Client: An isoleucine on one strand of my target, the co-chaperonin GroES from Parachlamydiaceae, meets every CDR loop of my nanobody.

The target is: MTAKTKIRPLGDRVVVQRAKAATSKGGILLPDSAQEKPREGHVIAAGPGKLSENGQLEPISVKIGDRILFGAYAGTEVKDNEEDYLILSESDILGILS

The starting nanobody is: QVQLQESGGGLVQAGGSLRLSCTTSGFAFIVLQDSWFRQAPGEEREFVGAIWIKDGTTDYADSVEGRFTISRDNAKNTFYLQMNSLKTEDTAVYYCARKDLEPDSEGNYYIRNVWGQGTQVTVSS

Computed backbone of the complex, before any changes:
């Protein structure tokens, strides 16, 4: 059985799948305070970037497959075909993890 | 079209080990993630674990962390779920899944989630 989603991220938008167990890794559970910590995810798709003041395309800094760190409440959730994705702008991304 | 087939399920005593295999075939433009899910009767399908292809990052559900390990063998087009220290609660039909991605020339991305047919794992006390 195959589920299929078509999406075209615009500008500096990035489609991300969040890590499912970020608060449970390491065997220590942090209840309410863990919800305000930055979250991790992987980049599924990325837009072309933003135009600068000169009209030059500034390409997005992340690549498909990158593991990233972003704000706990950043982005907009999108549900499609039983999948939960998060759409971020580039400015929501705090960093690329190795 | 990508196809997935699980194997290796069966009956095992609590405390035992079992290794599931998922053989993949067909073309995928970019493979993002290989994963395992499970479903017990009358329950919703539950995430078990995943591995991201580019960086090798693994995620596991709390209920299996430390007991289950996902691995891949690219030469055999197969990925695995090694299940150790099995409990009766691990009894379920186990499904493998693959997330892949097809970009086109217009900036569209086609994200596909492909599922296997399932293999029964039964853990007896």
């Amino acid at each position: 059985m195959t589920a299929k989603t078509k999406i075209r991220p615009l500008g500096d938008r990035v489609v991300v799948q969040r890590a499912k167990a970020a608060t449970s890794k390491g065997g220590i559970l942090l209840p309410d305070s863990a919800q305000e910590k930055p979250r991790e995810g992987h980049v599924i798709a990325a837009g072309p970037g933003k135009l600068s003041e000169n009209g030059q395309l500034e390409p997005i800094s992340v690549k498909i497959g990158d593991r990233i760190l972003f704000g706990a409440y950043a982005g907009t959730e999108v549900k499609d075909n039983e999948e939960d994705y998060l759409i971020l702008s580039e400015s929501d991304i705090l960093g690329i993890l190795s | 079209q990508v196809q997935l087939q699980e194997s290796g399920g069966g009956l095992v005593q609590a405390g035992g080990s079992l290794r599931l295999s998922c053989t993949t075939s067909g073309f995928a433009f970019i493979v993002l993630q290989d994963s395992w899910f499970r479903q017990a009767p009358g329950e919703e399908r539950e995430f078990v674990g995943a591995i991201w292809i580019k960086d090798g990052t693994t995620d596991y559900a709390d209920s299996v962390e430390g007991r289950f390990t996902i691995s891949r063998d690219n030469a055999k087009n197969t990925f695995y779920l090694q299940m150790n220290s099995l409990k009766t609660e691990d009894t379920a039909v186990y499904y493998c899944a693959r997330k892949d991605l097809e970009p086109d020339s217009e900036g569209n991305y086609y994200i596909r989630n492909v599922w296997g047919q399932g293999t029964q794992v039964t853990v007896s006390s």

Consultant: That is target I44, numbering each chain sequentially rather than by an antibody scheme. Nearby, the binder's CDR3 pairs backbone to backbone with the target's N-terminal strand. All structures and outcomes here are computed and would need checking by experiment. Each trial alters the template, meaning the best design so far.

Client: What does W52G/K54E/I111P do to the binder?

Consultant: Computed binding goes down sharply, leaving no reliable pose. Glycine removes the ring lying against target I44, glutamate reverses the charge facing target D66, and proline lacks the backbone NH for pairing with target T5. Any of these could be responsible.

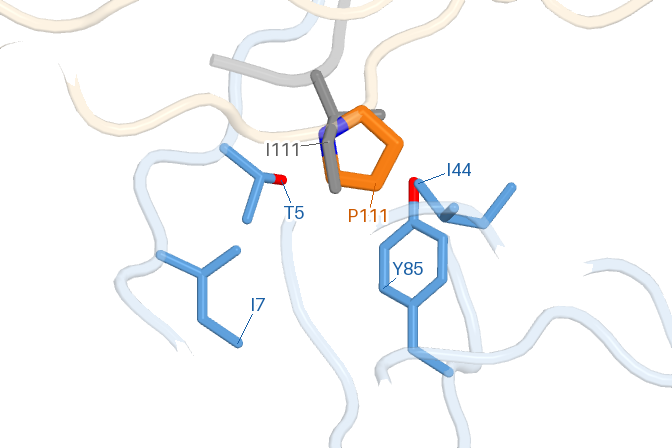
I111P, laid onto the earlier pose near target T5, I44 and Y85, with the old side chain gray, the new orange and target residues blue. These views use one predicted model apiece and draw its polar contacts as dashes; the text goes by what most predictions agree on, which may be fewer bonds.

Client: And K54R/D55E?

Consultant: It ranks far lower. In CDR2, K54 had a salt bridge to target D66 and D55 a hydrogen bond to target H42. Both charges survive, so geometry may matter, but the variant cannot be placed with confidence.

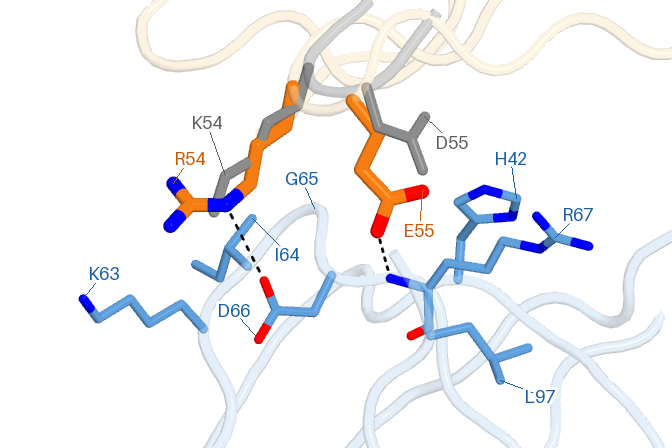
K54R/D55E near target H42, G65 and D66.

Client: What about D55E/R112Q/N113V?

Consultant: By the model, it is far less likely to bind. Besides altering D55, it replaces CDR3 side chains resting on target T2, K4 and E83. Without a dependable pose, the cause stays open.

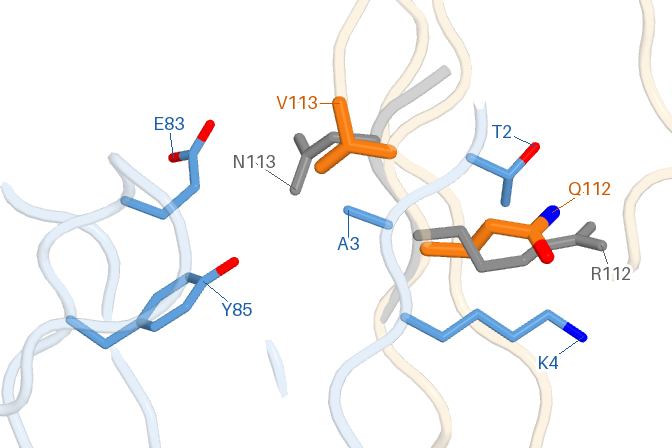
R112Q/N113V near target T2, K4 and E83.

Client: How does Q33E/V114S fare?

Consultant: The modelled interface improves, and this becomes the template. Both old residues only grazed the target. Now E33 in CDR1 hydrogen-bonds to target Q17, and S114 in CDR3 to target T2. Either polar pairing could help.

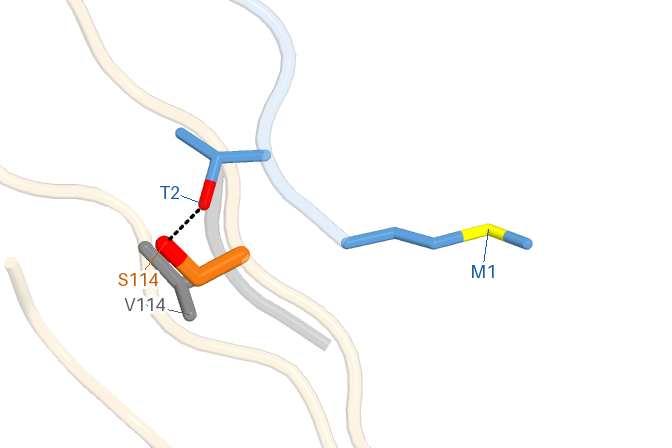
V114S beside target M1 and T2.

Client: And K54N/L101V?

Consultant: Computed binding goes up, so both replacements are kept. N54 trades the salt bridge with target D66 for a hydrogen bond to the backbone of target G65, which may suit a short amide. In CDR3, V101 largely withdraws from target I44 and I64, so its contacts suggest no benefit.

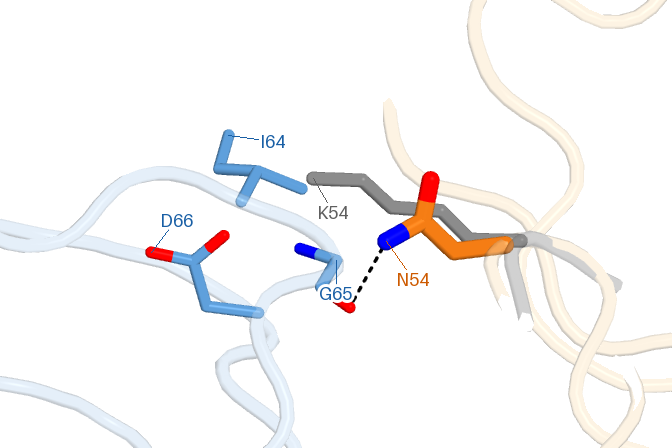
K54N beside target I64, G65 and D66.

Client: What comes of W52Y/N113Q?

Consultant: The modelled interaction gets weaker. Y52 still touches target H42 but loses tryptophan's reach to I44 and G65. That may outweigh the hydrogen bond Q113 gains with target E83.

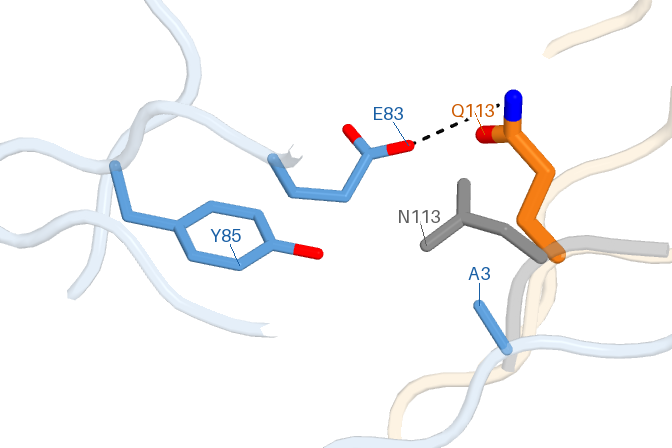
N113Q near target A3, E83 and Y85.

Client: And N108G/Y110D/R112I, all in CDR3?

Consultant: This ranks higher and becomes the template. D110 forms a salt bridge with target K6, where tyrosine merely rested. I112 keeps contact with target K4 without arginine's positive charge, while G108 gives up most of asparagine's contact. Better charge matching with this lysine-rich strand is a plausible reason.

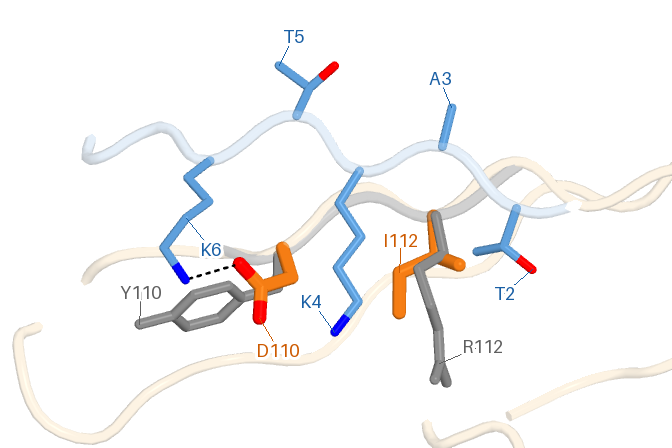
Y110D/R112I along target T2, K4 and K6.

Client: What about S35F/T57V/Y109F?

Consultant: The modelled interface deteriorates badly. F109 retains the ring contacts with target P9, A45 and I64 but has no hydroxyl to bond to the backbone of target A46. Position 57 also shifts from target H42 to R67, and F35 in CDR1 adds bulk with little contact, so the hydroxyl is only one suspect.

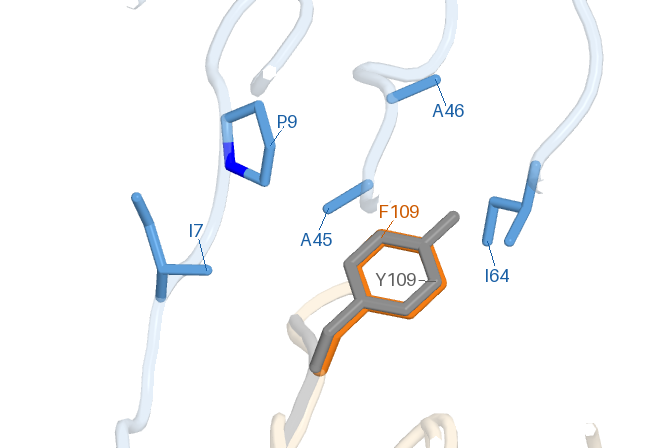
Y109F among target P9, A45, A46 and I64.

Client: How about Y109V/I111M?

Consultant: Computed binding drops steeply. Valine keeps the backbone pairing but no longer reaches target P9, I64 or A46. M111 preserves isoleucine's contacts, which points toward the missing tyrosine without proving it.

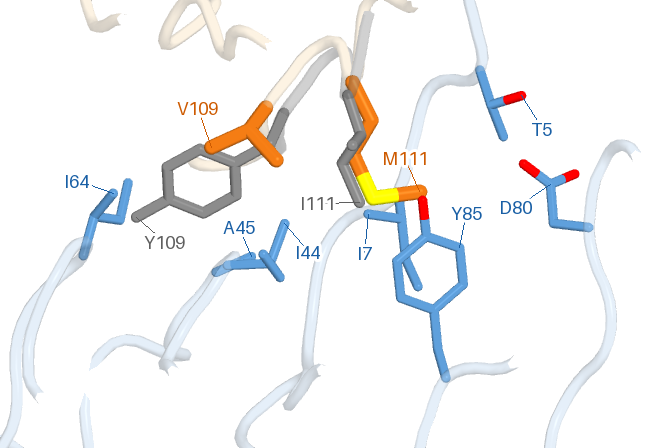
Y109V/I111M near target I7, I44, A45 and Y85.

Client: And I111D/N113P?

Consultant: It ranks far lower, with no trustworthy pose. Aspartate would put a charge where I111 nestles among target I7, I44 and Y85, and proline probably disrupts the backbone pairing with target A3.

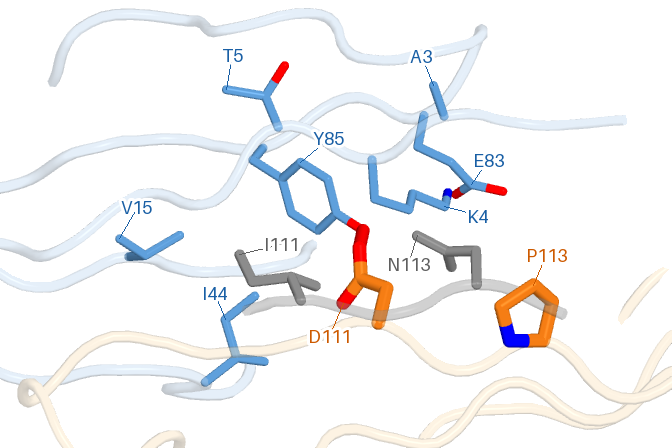
I111D/N113P near target A3, T5, I44 and Y85.

Client: What does K99H/G108Y do?

Consultant: The modelled interaction gets much weaker. In CDR3, H99 still hydrogen-bonds to target Q17 and Y85, but lysine's salt bridge to target E83 disappears, and binder W52 loses target I44. Y108's added contact with target K6 and R8 apparently cannot compensate.

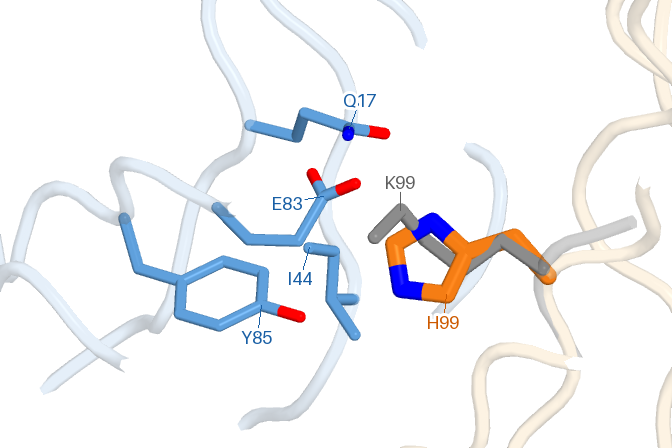
K99H among target Q17, E83 and Y85.

Client: And N113D/S114V?

Consultant: Computed binding goes down. D113 keeps asparagine's contacts but brings a negative charge close to target E83, suggesting repulsion. Position 114 only brushes the target here, as either serine or valine.

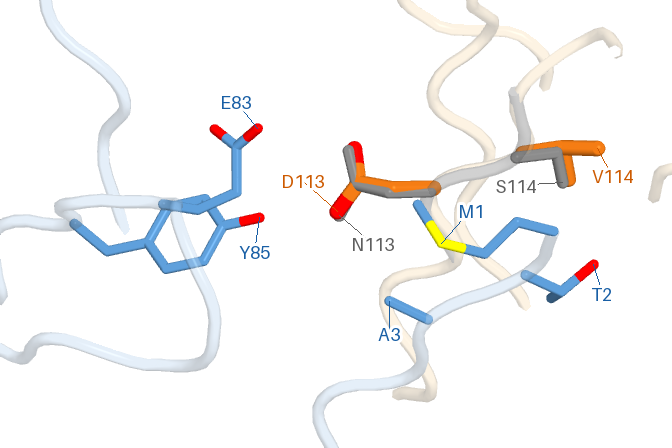
N113D/S114V near target T2, A3 and E83.

Client: What about W52M/G108V/Y109I?

Consultant: The model makes it much less likely to bind and settles on no clear pose. Two aromatic rings go at once, one from target H42 and I44, the other from target P9, A45 and I64. The replacements may not cover those surfaces.

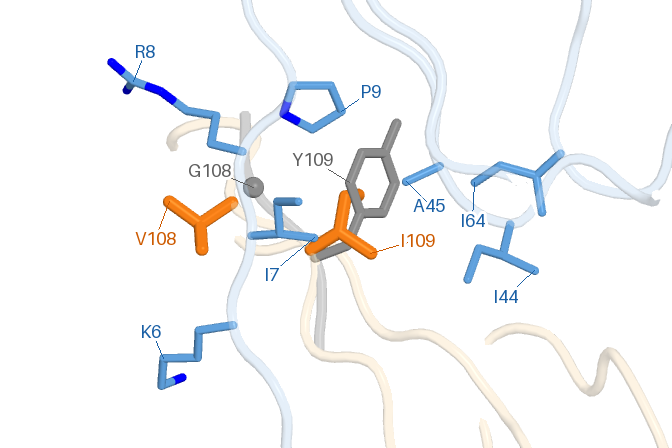
G108V/Y109I near target R8, P9, A45 and I64.

Client: How does E33Q/I111T turn out?

Consultant: It ranks far below the template. Q33 loses the hydrogen bond to target Q17 and a salt bridge to target K20. The smaller, more polar T111 stays paired with target T5 but loses the packing against I7, I44 and Y85. Binder Y109's backbone bond to target I7 also goes.

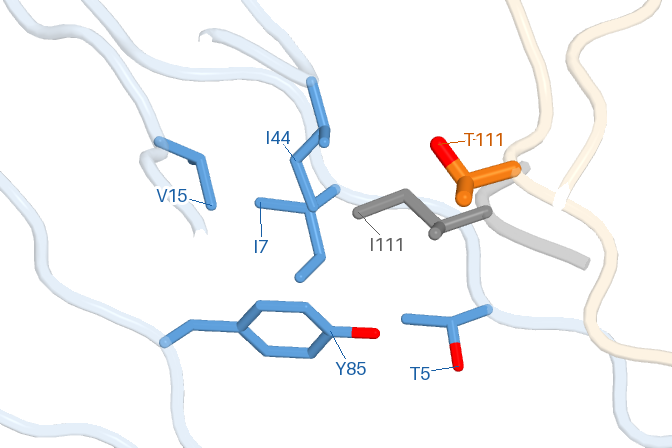
I111T among target T5, I7, I44 and Y85.

Client: And I112Y/N113E?

Consultant: The modelled interface deteriorates. Y112 adds contact with target T2, but E113 sits close to the like charge of target E83. This echoes D113, although neither acid appears as a lone replacement.

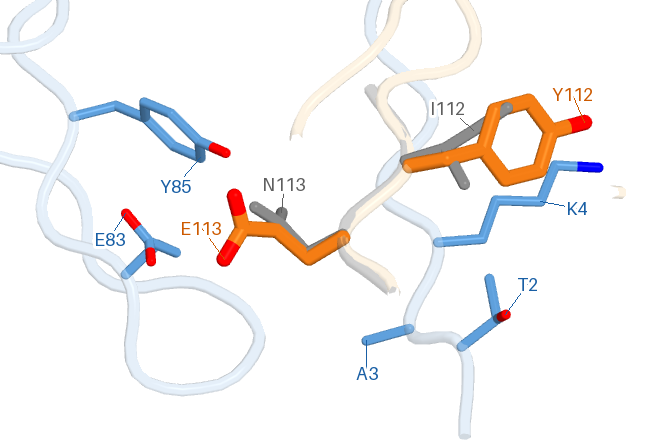
I112Y/N113E near target T2, K4 and E83.

Client: What happens with L32H/Y109I?

Consultant: Computed binding falls a long way. In CDR1, H32 loses leucine's contact with target I44. I109 still meets target A45 and I64 but misses P9 and the A46 hydrogen bond, so hydrophobicity alone may not suffice there.

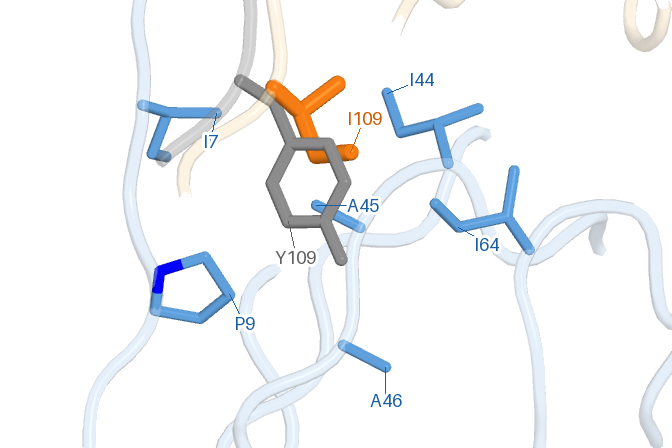
Y109I among target P9, A45, A46 and I64.

Client: And E33Y/D55N/K99Y?

Consultant: The modelled interaction is far weaker, and no convincing pose emerges. The charged partners of target K20, H42 and E83 all become neutral, and two new rings might crowd target Q17.

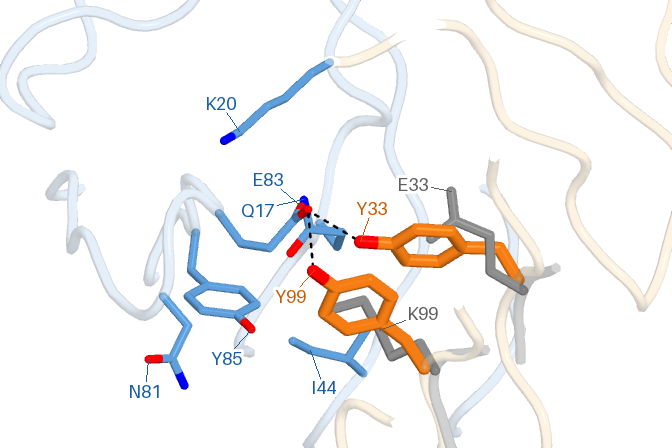
E33Y/K99Y near target Q17, K20, E83 and Y85.

Client: Which design is best overall?

Consultant: The template carrying Q33E/K54N/L101V/N108G/Y110D/R112I/V114S, which ranks far above the start and has a confidently predicted interface.

Its sequence is: QVQLQESGGGLVQAGGSLRLSCTTSGFAFIVLEDSWFRQAPGEEREFVGAIWINDGTTDYADSVEGRFTISRDNAKNTFYLQMNSLKTEDTAVYYCARKDVEPDSEGGYDIINSWGQGTQVTVSS

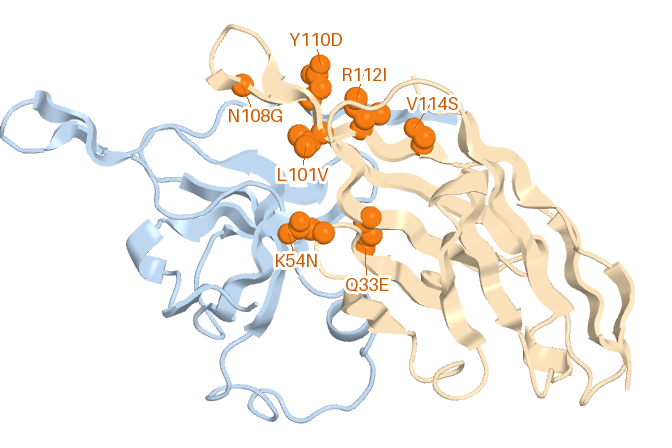
The whole final complex, with the target pale blue, the binder pale orange and side chains that differ from the start as orange spheres.

Client: So what does this target want from a binder?

Consultant: The replacements come in groups, so individual roles are inferred. The predictions favor backbone pairing of binder 109, 111, 113 and 115 with target I7, T5, A3 and M1. Along that stretch they favor tyrosine at 109 for its ring and hydroxyl, isoleucine at 111 against target I44 and Y85, and an acidic 110 and uncharged 112 facing the target's lysines.

Elsewhere in the binder, they favor the broad W52 over target H42 and I44, short polar side chains at 54 and 55, an acid at 33 for target Q17 and K20, and lysine at 99 for target E83. They argue against proline in the paired stretch, polar residues at 111, smaller side chains at 52 or 109, and a negative charge at 113.